The target was a MAE-28990/MAE-18760-like HEPN domain-containing protein from Rhodocyclaceae. Its site was a largely helical surface with a stretch of nonpolar side chains bordered by charged ones.

Target sequence: MWKEVDVADHPDIAQGVIESFVDEFFDREHTYPNMHRSAMLLTLYSFFEATLAFYCELLRKCLNIRAPMAKSGSAIAYRAWLEKSADVDFSSANQYWTEIDHFRELRNSVVHAYGDIGAKVSLETYIKQSPHISFSEIGLGYCHTMGKSFELAPSFVGHATEVIAVFFEKLTDGMRHLFPLSENDIVVALTHHYELEDQKMCAEIKALGSNPSIADVMRHIL

The starting design was a 63-residue minibinder with two helices: MEELADEYSDEFDKFRKPAEALPDVDPDSGDDDDYEAFSRLIDRALDLARELLDFFELKKRRR

Predicted structure:
Amino acid sequence: MWKEVDVADHPDIAQGVIESFVDEFFDREHTYPNMHRSAMLLTLYSFFEATLAFYCELLRKCLNIRAPMAKSGSAIAYRAWLEKSADVDFSSANQYWTEIDHFRELRNSVVHAYGDIGAKVSLETYIKQSPHISFSEIGLGYCHTMGKSFELAPSFVGHATEVIAVFFEKLTDGMRHLFPLSENDIVVALTHHYELEDQKMCAEIKALGSNPSIADVMRHIL
Amino acid sequence: MEELADEYSDEFDKFRKPAEALPDVDPDSGDDDDYEAFSRLIDRALDLARELLDFFELKKRRR
């Protein structure tokens, strides 16, 4: 609801609108906490999709891939392009993908059904096993005619951000074979970016070992 | 490549704006922790993107 008001475009009006929405929902002691966490869920999932789209565009340009990218799409379409057209290895990221796809299902329930998950057995099982999500008769705007609803615990946003962050770290690892780095490539990078003394450069090369990941190299540079 | 990184940094900053536009948040509510966690996620994603761009720039310079 408050998302339909673009607070960035109208700061003075947005202040008044935000205060009005907070006052309106504050009498419903559970409504504001659920609205905040649901807004964060929507934002987190939108960020996840935007970041996947960025990786598609980055790899397309940097690897000069001729296969056209979907101009608009879902995370599923972006993953298909990454796997089939860019040859990205999802194997180490898959378990995090599975959980993030549950975040998509939760987001869809928020947008379309006030948190009602319907008869989705896989999502129901996920919620039962999660310490960050619980079933709720109240949900985001309880309706007696709806099926099961959920609410997000205070720990949900911290957990979801970590899952997404680790997913992208593992996805980046799955891109390593697309950019093989030799020891000479690493020496050039260290020389160019830091202007290191020879002794420091030798120590950093030894610390990286053989066949380092992009994350390993960046961790050593800073 | 720097244009692409700048473009996506600007796009990612749009995800921060709801937290920045809200009035002072009650520090006992826990909402600040959520916005901070999300801001760290954005920073981690941008760092990964910059790592990839740096390696592509490295490969181009070797040529």

All structures and outcomes here came from computation, not measurement. Each mutant was compared with the parent sequence, the best design up to that point.

## Mutant 1

Glutamine in place of binder Ile42, with serine in place of Arg62, was predicted to be neutral. Gln42 still lay against target Phe47. Ser62 exchanged a salt bridge with target Asp185 for hydrogen bonds to Asp185 and Asn184, which may have compensated.

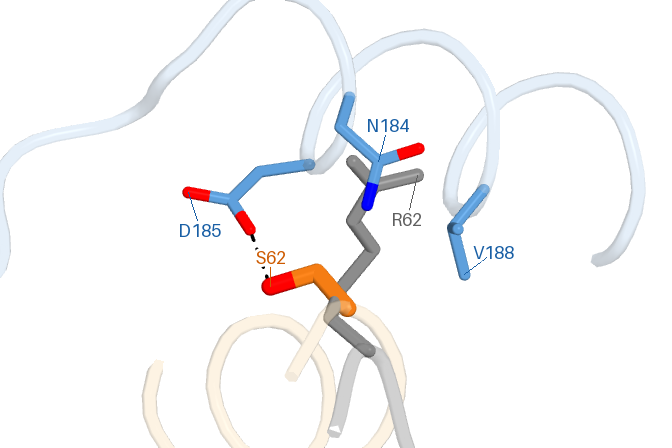
Serine (orange) in place of Arg62 (gray), with target Asn184, Asp185 and Val188 (blue). These views use one predicted model apiece and draw its polar contacts as dashes; the description keeps to bonds found in a majority of the models.

## Mutant 2

Asparagine in place of binder Leu4 and leucine in place of Ala21 were computed to make little difference. Asn4 gave up packing against target Phe54 and Leu58, suggesting that it was dispensable. Neither residue at position 21 made lasting contact.

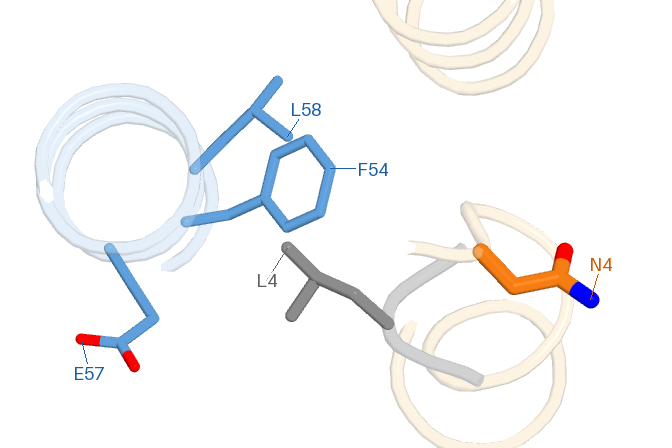
Asparagine in place of Leu4, with target Phe54, Glu57 and Leu58.

## Mutant 3

Alanine in place of binder Pro23, with isoleucine in place of Leu58, also gave a neutral prediction. Position 23 remained off the interface, while Ile58 kept target Ala189 but lost Val188.

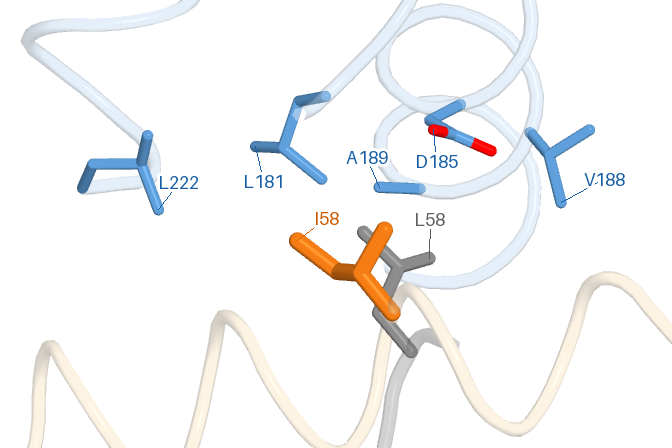
Isoleucine in place of Leu58, with target Leu181, Val188 and Ala189.

## Mutant 4

Phenylalanine in place of binder Leu22 and leucine in place of Asp34 were computed to be unfavorable. Phe22 gained contact with target His36, Ala39 and Met40, while Leu34 traded a hydrogen bond to His36 for packing. Binder Tyr35 lost its contacts with His36 and Met40, so the new side chains may have displaced existing interactions.

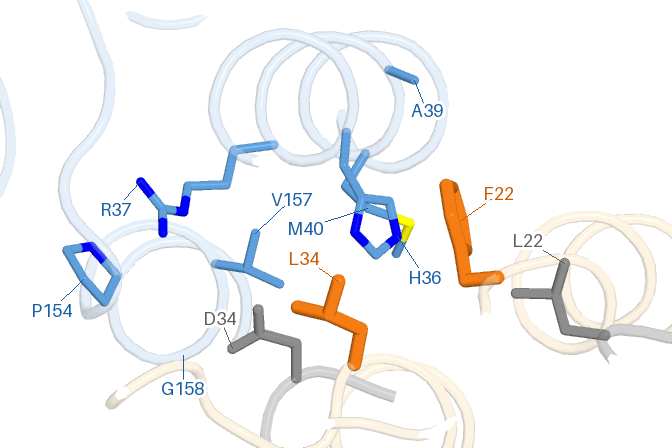
Phenylalanine and leucine in place of Leu22 and Asp34, with target His36, Ala39, Met40 and Val157.

## Mutant 5

Phenylalanine in place of binder Asp26, with arginine in place of Phe55, was predicted to be beneficial. Phe26 packed against target Met35, where aspartate had made no stable contact. Arg55 retained packing against target Leu181 and Ile214 and added hydrogen bonds to Asn211 and the backbones of Phe179 and Pro212. Its long stem and polar tip may have suited this mixed surface, despite the like charge of target Arg176. Neither substitution was tested alone, and both entered the parent sequence.

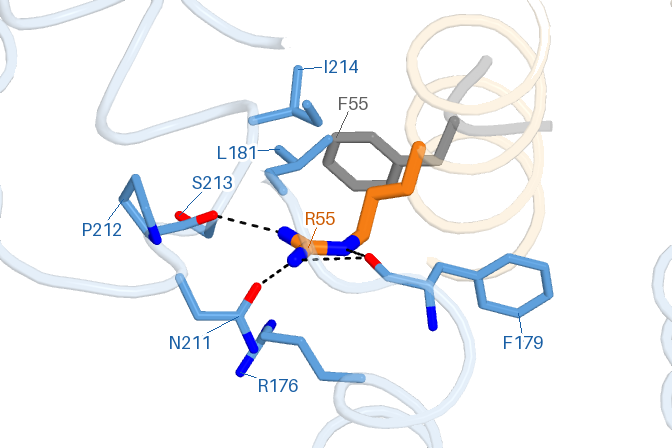
Arginine in place of Phe55, with target Arg176, Phe179, Asn211 and Pro212.

## Mutant 6

Methionine in place of binder Leu4 and isoleucine in place of Ser29 were predicted to be neutral. Met4 added contact with target Lys61, and Ile29 with His36. Binder Leu22 lost target Ala39 and Met40, perhaps offsetting these gains.

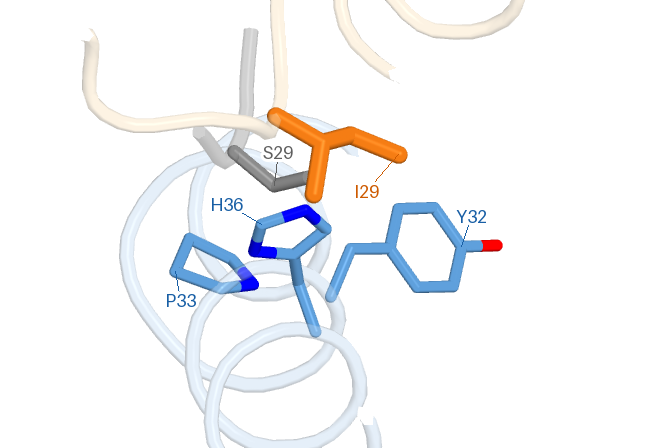
Isoleucine in place of Ser29, with target Tyr32, Pro33 and His36.

## Mutant 7

With alanine in place of binder Leu48 and isoleucine in place of Leu53, the computed outcome hardly changed. Leu48 had packed against target Phe168, Glu169 and Thr172, whereas alanine only grazed that surface. Ile53 kept target Leu58. A restored salt bridge from binder Arg44 to target Glu162 may have balanced the loss.

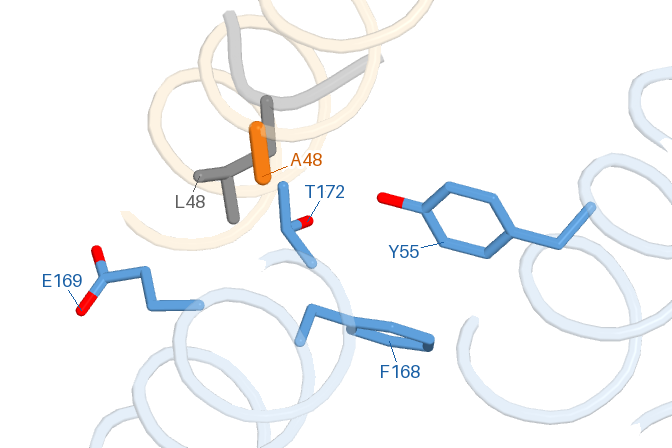
Alanine in place of Leu48, with target Phe168, Glu169 and Thr172.

## Mutant 8

Leucine in place of binder Tyr8, with glutamate in place of Asp34, was computed to be neutral. Leu8 retained target Phe54 but lost Glu57. The longer Glu34 formed a salt bridge with target Arg37, without net benefit for the pair.

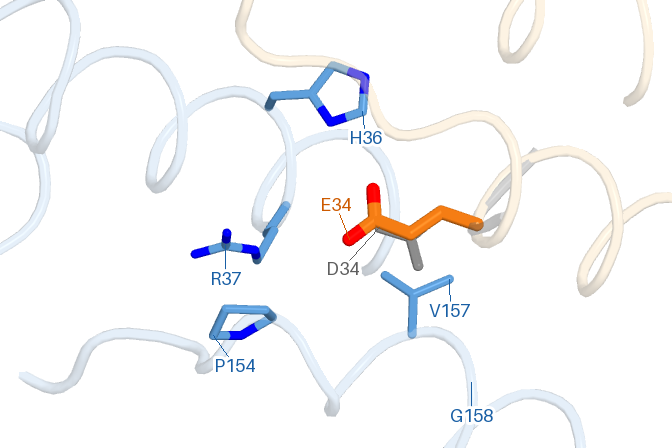
Glutamate in place of Asp34, with target Arg37 and Val157.

## Mutant 9

Tryptophan in place of binder Leu22 and tyrosine in place of Ile42 were predicted to be deleterious. Trp22 lost target Met40, Tyr42 scarcely reached target Phe47, and binder Phe12 and Phe26 also lost packing. The larger rings may have hindered a close fit.

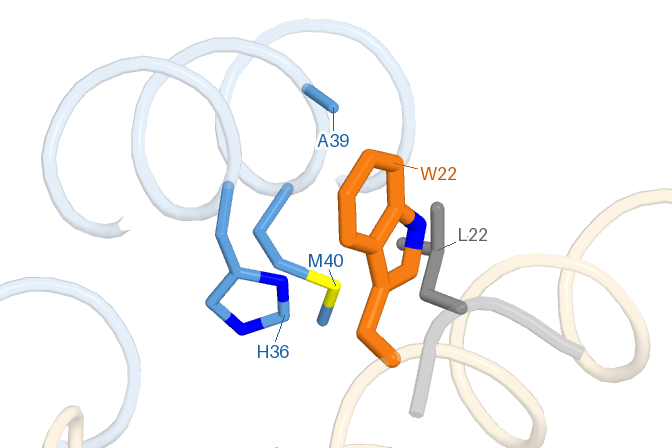
Tryptophan in place of Leu22, with target His36, Ala39 and Met40.

## Mutant 10

Tryptophan in place of binder Leu41, with phenylalanine in place of Ala49, was computed to be strongly unfavorable. Leu41 had nestled among target Phe47, Thr161, Ile164 and Ala165, and Ala49 had faced target Phe54. The mutant could not be placed reliably on the target. Crowding was a plausible cause, although either ring could have been responsible.

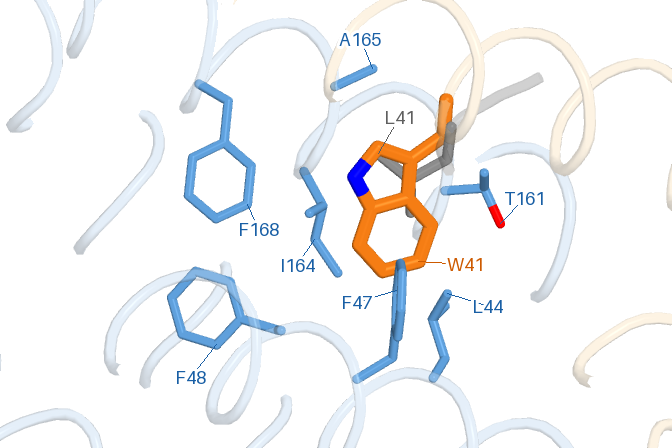
Tryptophan in place of Leu41, with target Phe47, Thr161, Ile164 and Ala165.

## Mutant 11

Tryptophan in place of binder Leu52 and glycine in place of Arg55 yielded a neutral prediction. Glycine abandoned the arginine's hydrogen bonds. Trp52 left target Tyr55 and Leu58 but reached Thr172 and Ser213 through Ala215, possibly making up for the missing side chain.

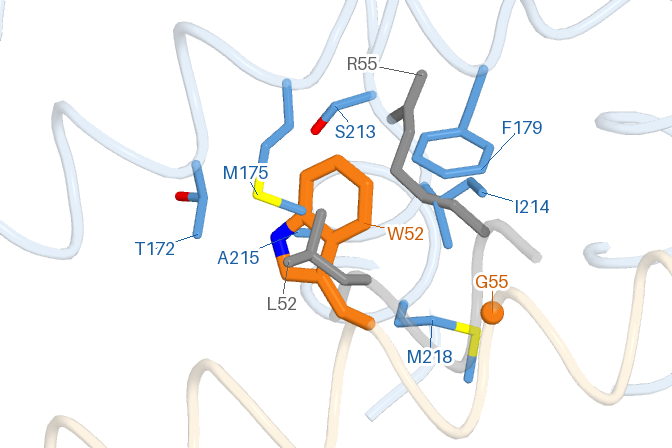
Tryptophan and glycine in place of Leu52 and Arg55, with target Thr172, Phe179 and Ile214.

## Mutant 12

Leucine in place of binder Ala49, with isoleucine in place of Lys59, was computed to be favorable. Leu49 extended its packing from target Phe54 to Tyr55 and Leu58, while Ile59 added target Phe179 to the existing Pro180 contact. Both aliphatic side chains appeared to cover nonpolar surface more fully, though their contributions were not separated. Both were carried forward.

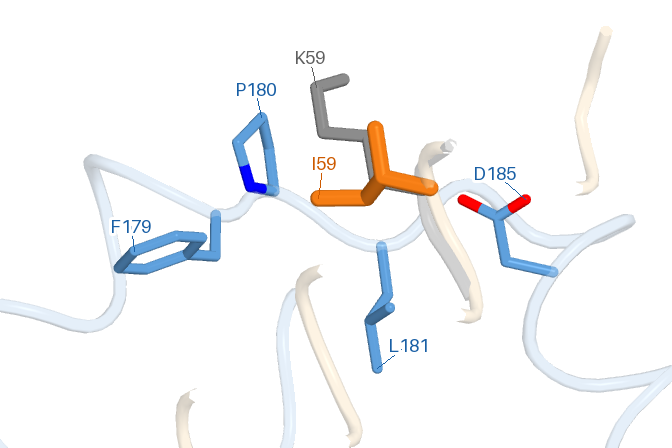
Isoleucine in place of Lys59, with target Phe179 and Pro180.

## Mutant 13

Glutamine in place of binder Phe15 and asparagine in place of Glu51 were predicted to be neutral. Gln15 lost packing against target Ser46, Phe47 and Ala50, and Asn51 lost a salt bridge to target Arg176. The contacts did not explain this tolerance.

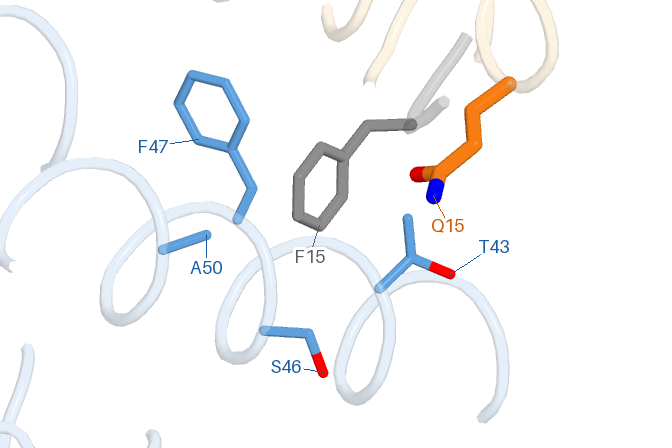
Glutamine in place of Phe15, with target Thr43, Ser46, Phe47 and Ala50.

## Mutant 14

Aspartate in place of binder Lys14, with histidine in place of Pro18, was predicted to be beneficial. Neither position held a lasting target contact before or after. Elsewhere, binder Tyr8 gained packing and Glu11 a salt bridge with target Lys61, while binder Phe12 lost target Phe47 and Thr51. Because proline disrupts helical hydrogen bonding, its removal may have let the first helix settle differently, although the charge reversal could also have mattered. This mutant became the parent sequence.

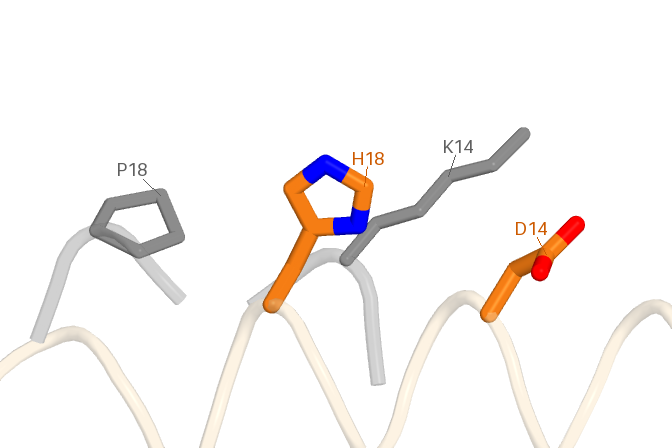
Aspartate and histidine in place of Lys14 and Pro18, with the old binder overlaid on the new pose and no target residue close enough to draw.

## Mutant 15

Leucine in place of binder Glu11 and histidine in place of Ser29 were computed to be unfavorable. Leu11 contacted target Ala50 but could not keep the salt bridge to Lys61. His29 packed against target Arg28, Tyr32 and Pro33, where serine had only brushed His36. This extra packing apparently did not offset losses along the first helix.

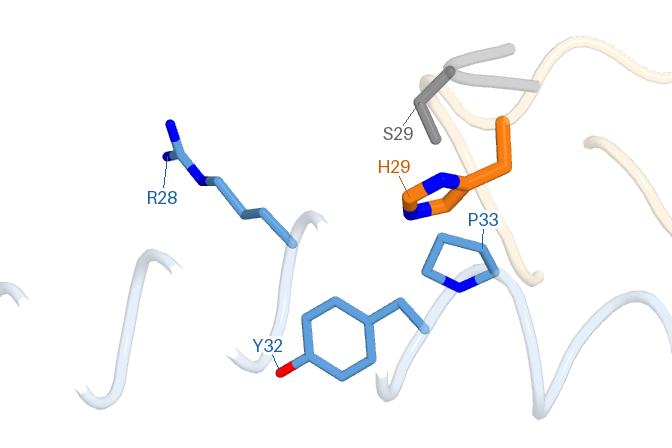
Histidine in place of Ser29, with target Arg28, Tyr32 and Pro33 and the old binder overlaid on the new pose.

## Mutant 16

A deleterious effect was predicted for lysine in place of binder Leu22 with isoleucine in place of Leu58. Lys22 lost leucine's packing against target Thr43 and Phe47, while Ile58 retained target Leu181 and Ala189. Since Ile58 had been tolerated in mutant 3, the charge facing a nonpolar patch was the likelier cause.

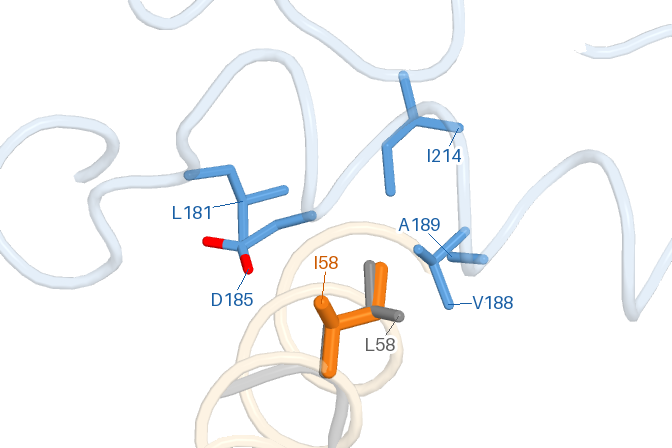
Isoleucine in place of Leu58, with target Leu181, Asp185 and Ala189.

## Mutant 17

Histidine in place of binder Ser29, with glycine in place of Leu48, was computed to be unfavorable. His29 hydrogen-bonded to the backbone of target Arg28, but the salt bridge from binder Glu11 to target Lys61 vanished. Gly48 lost most of leucine's packing. As alanine had been tolerated there, glycine's low helix propensity, or His29 itself, seemed a better explanation than lost packing alone.

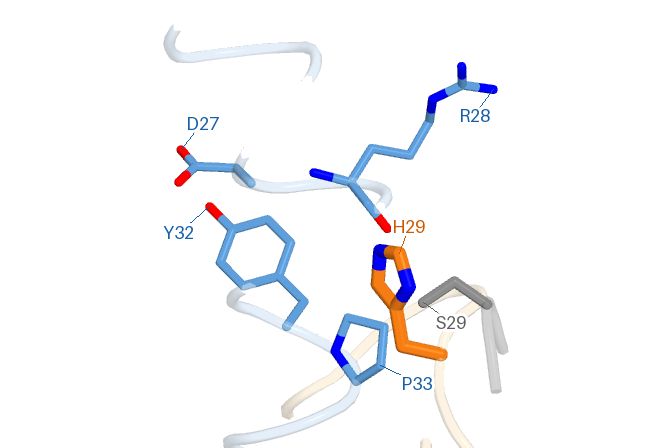
Histidine in place of Ser29, with target Arg28, Tyr32 and Pro33 and the old binder overlaid on the new pose.

## The final design

Mutant 14 was the best overall and was predicted to be far more favorable than the starting design. It carried Asp14, His18, Phe26, Leu49, Arg55 and Ile59.

Final sequence: MEELADEYSDEFDDFRKHAEALPDVFPDSGDDDDYEAFSRLIDRALDLLRELLDRFELIKRRR

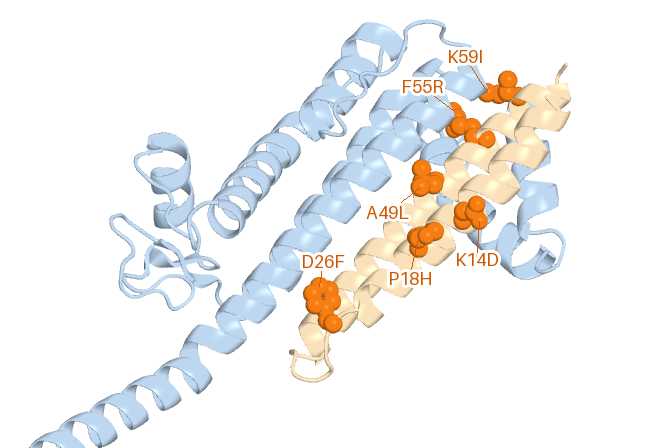
The final complex, with the target in pale blue, the binder in pale orange and the substituted side chains as orange spheres.

The predictions favored a nonpolar face on the binder's second helix: Phe38 and Leu41 around target Phe47, Leu49 against target Phe54 and Tyr55, and Leu52, Phe56 and Ile59 around target Phe179. Binder Leu22 and Phe26 extended this coverage over target Phe47, Thr43 and Met40.

At the margins, the favored design paired binder Glu11 with target Lys61, binder Arg44 with target Glu162 and Glu169, and binder Arg62 with target Asp185, although serine was tolerated at position 62. Its first helix also lacked Pro18.

The predictions disfavored mutants with aromatic or charged residues at binder position 22, large rings at 41 and 49 together, histidine at 29, or glycine at 48. Because substitutions were always paired, these cautions applied most firmly to the combinations tested.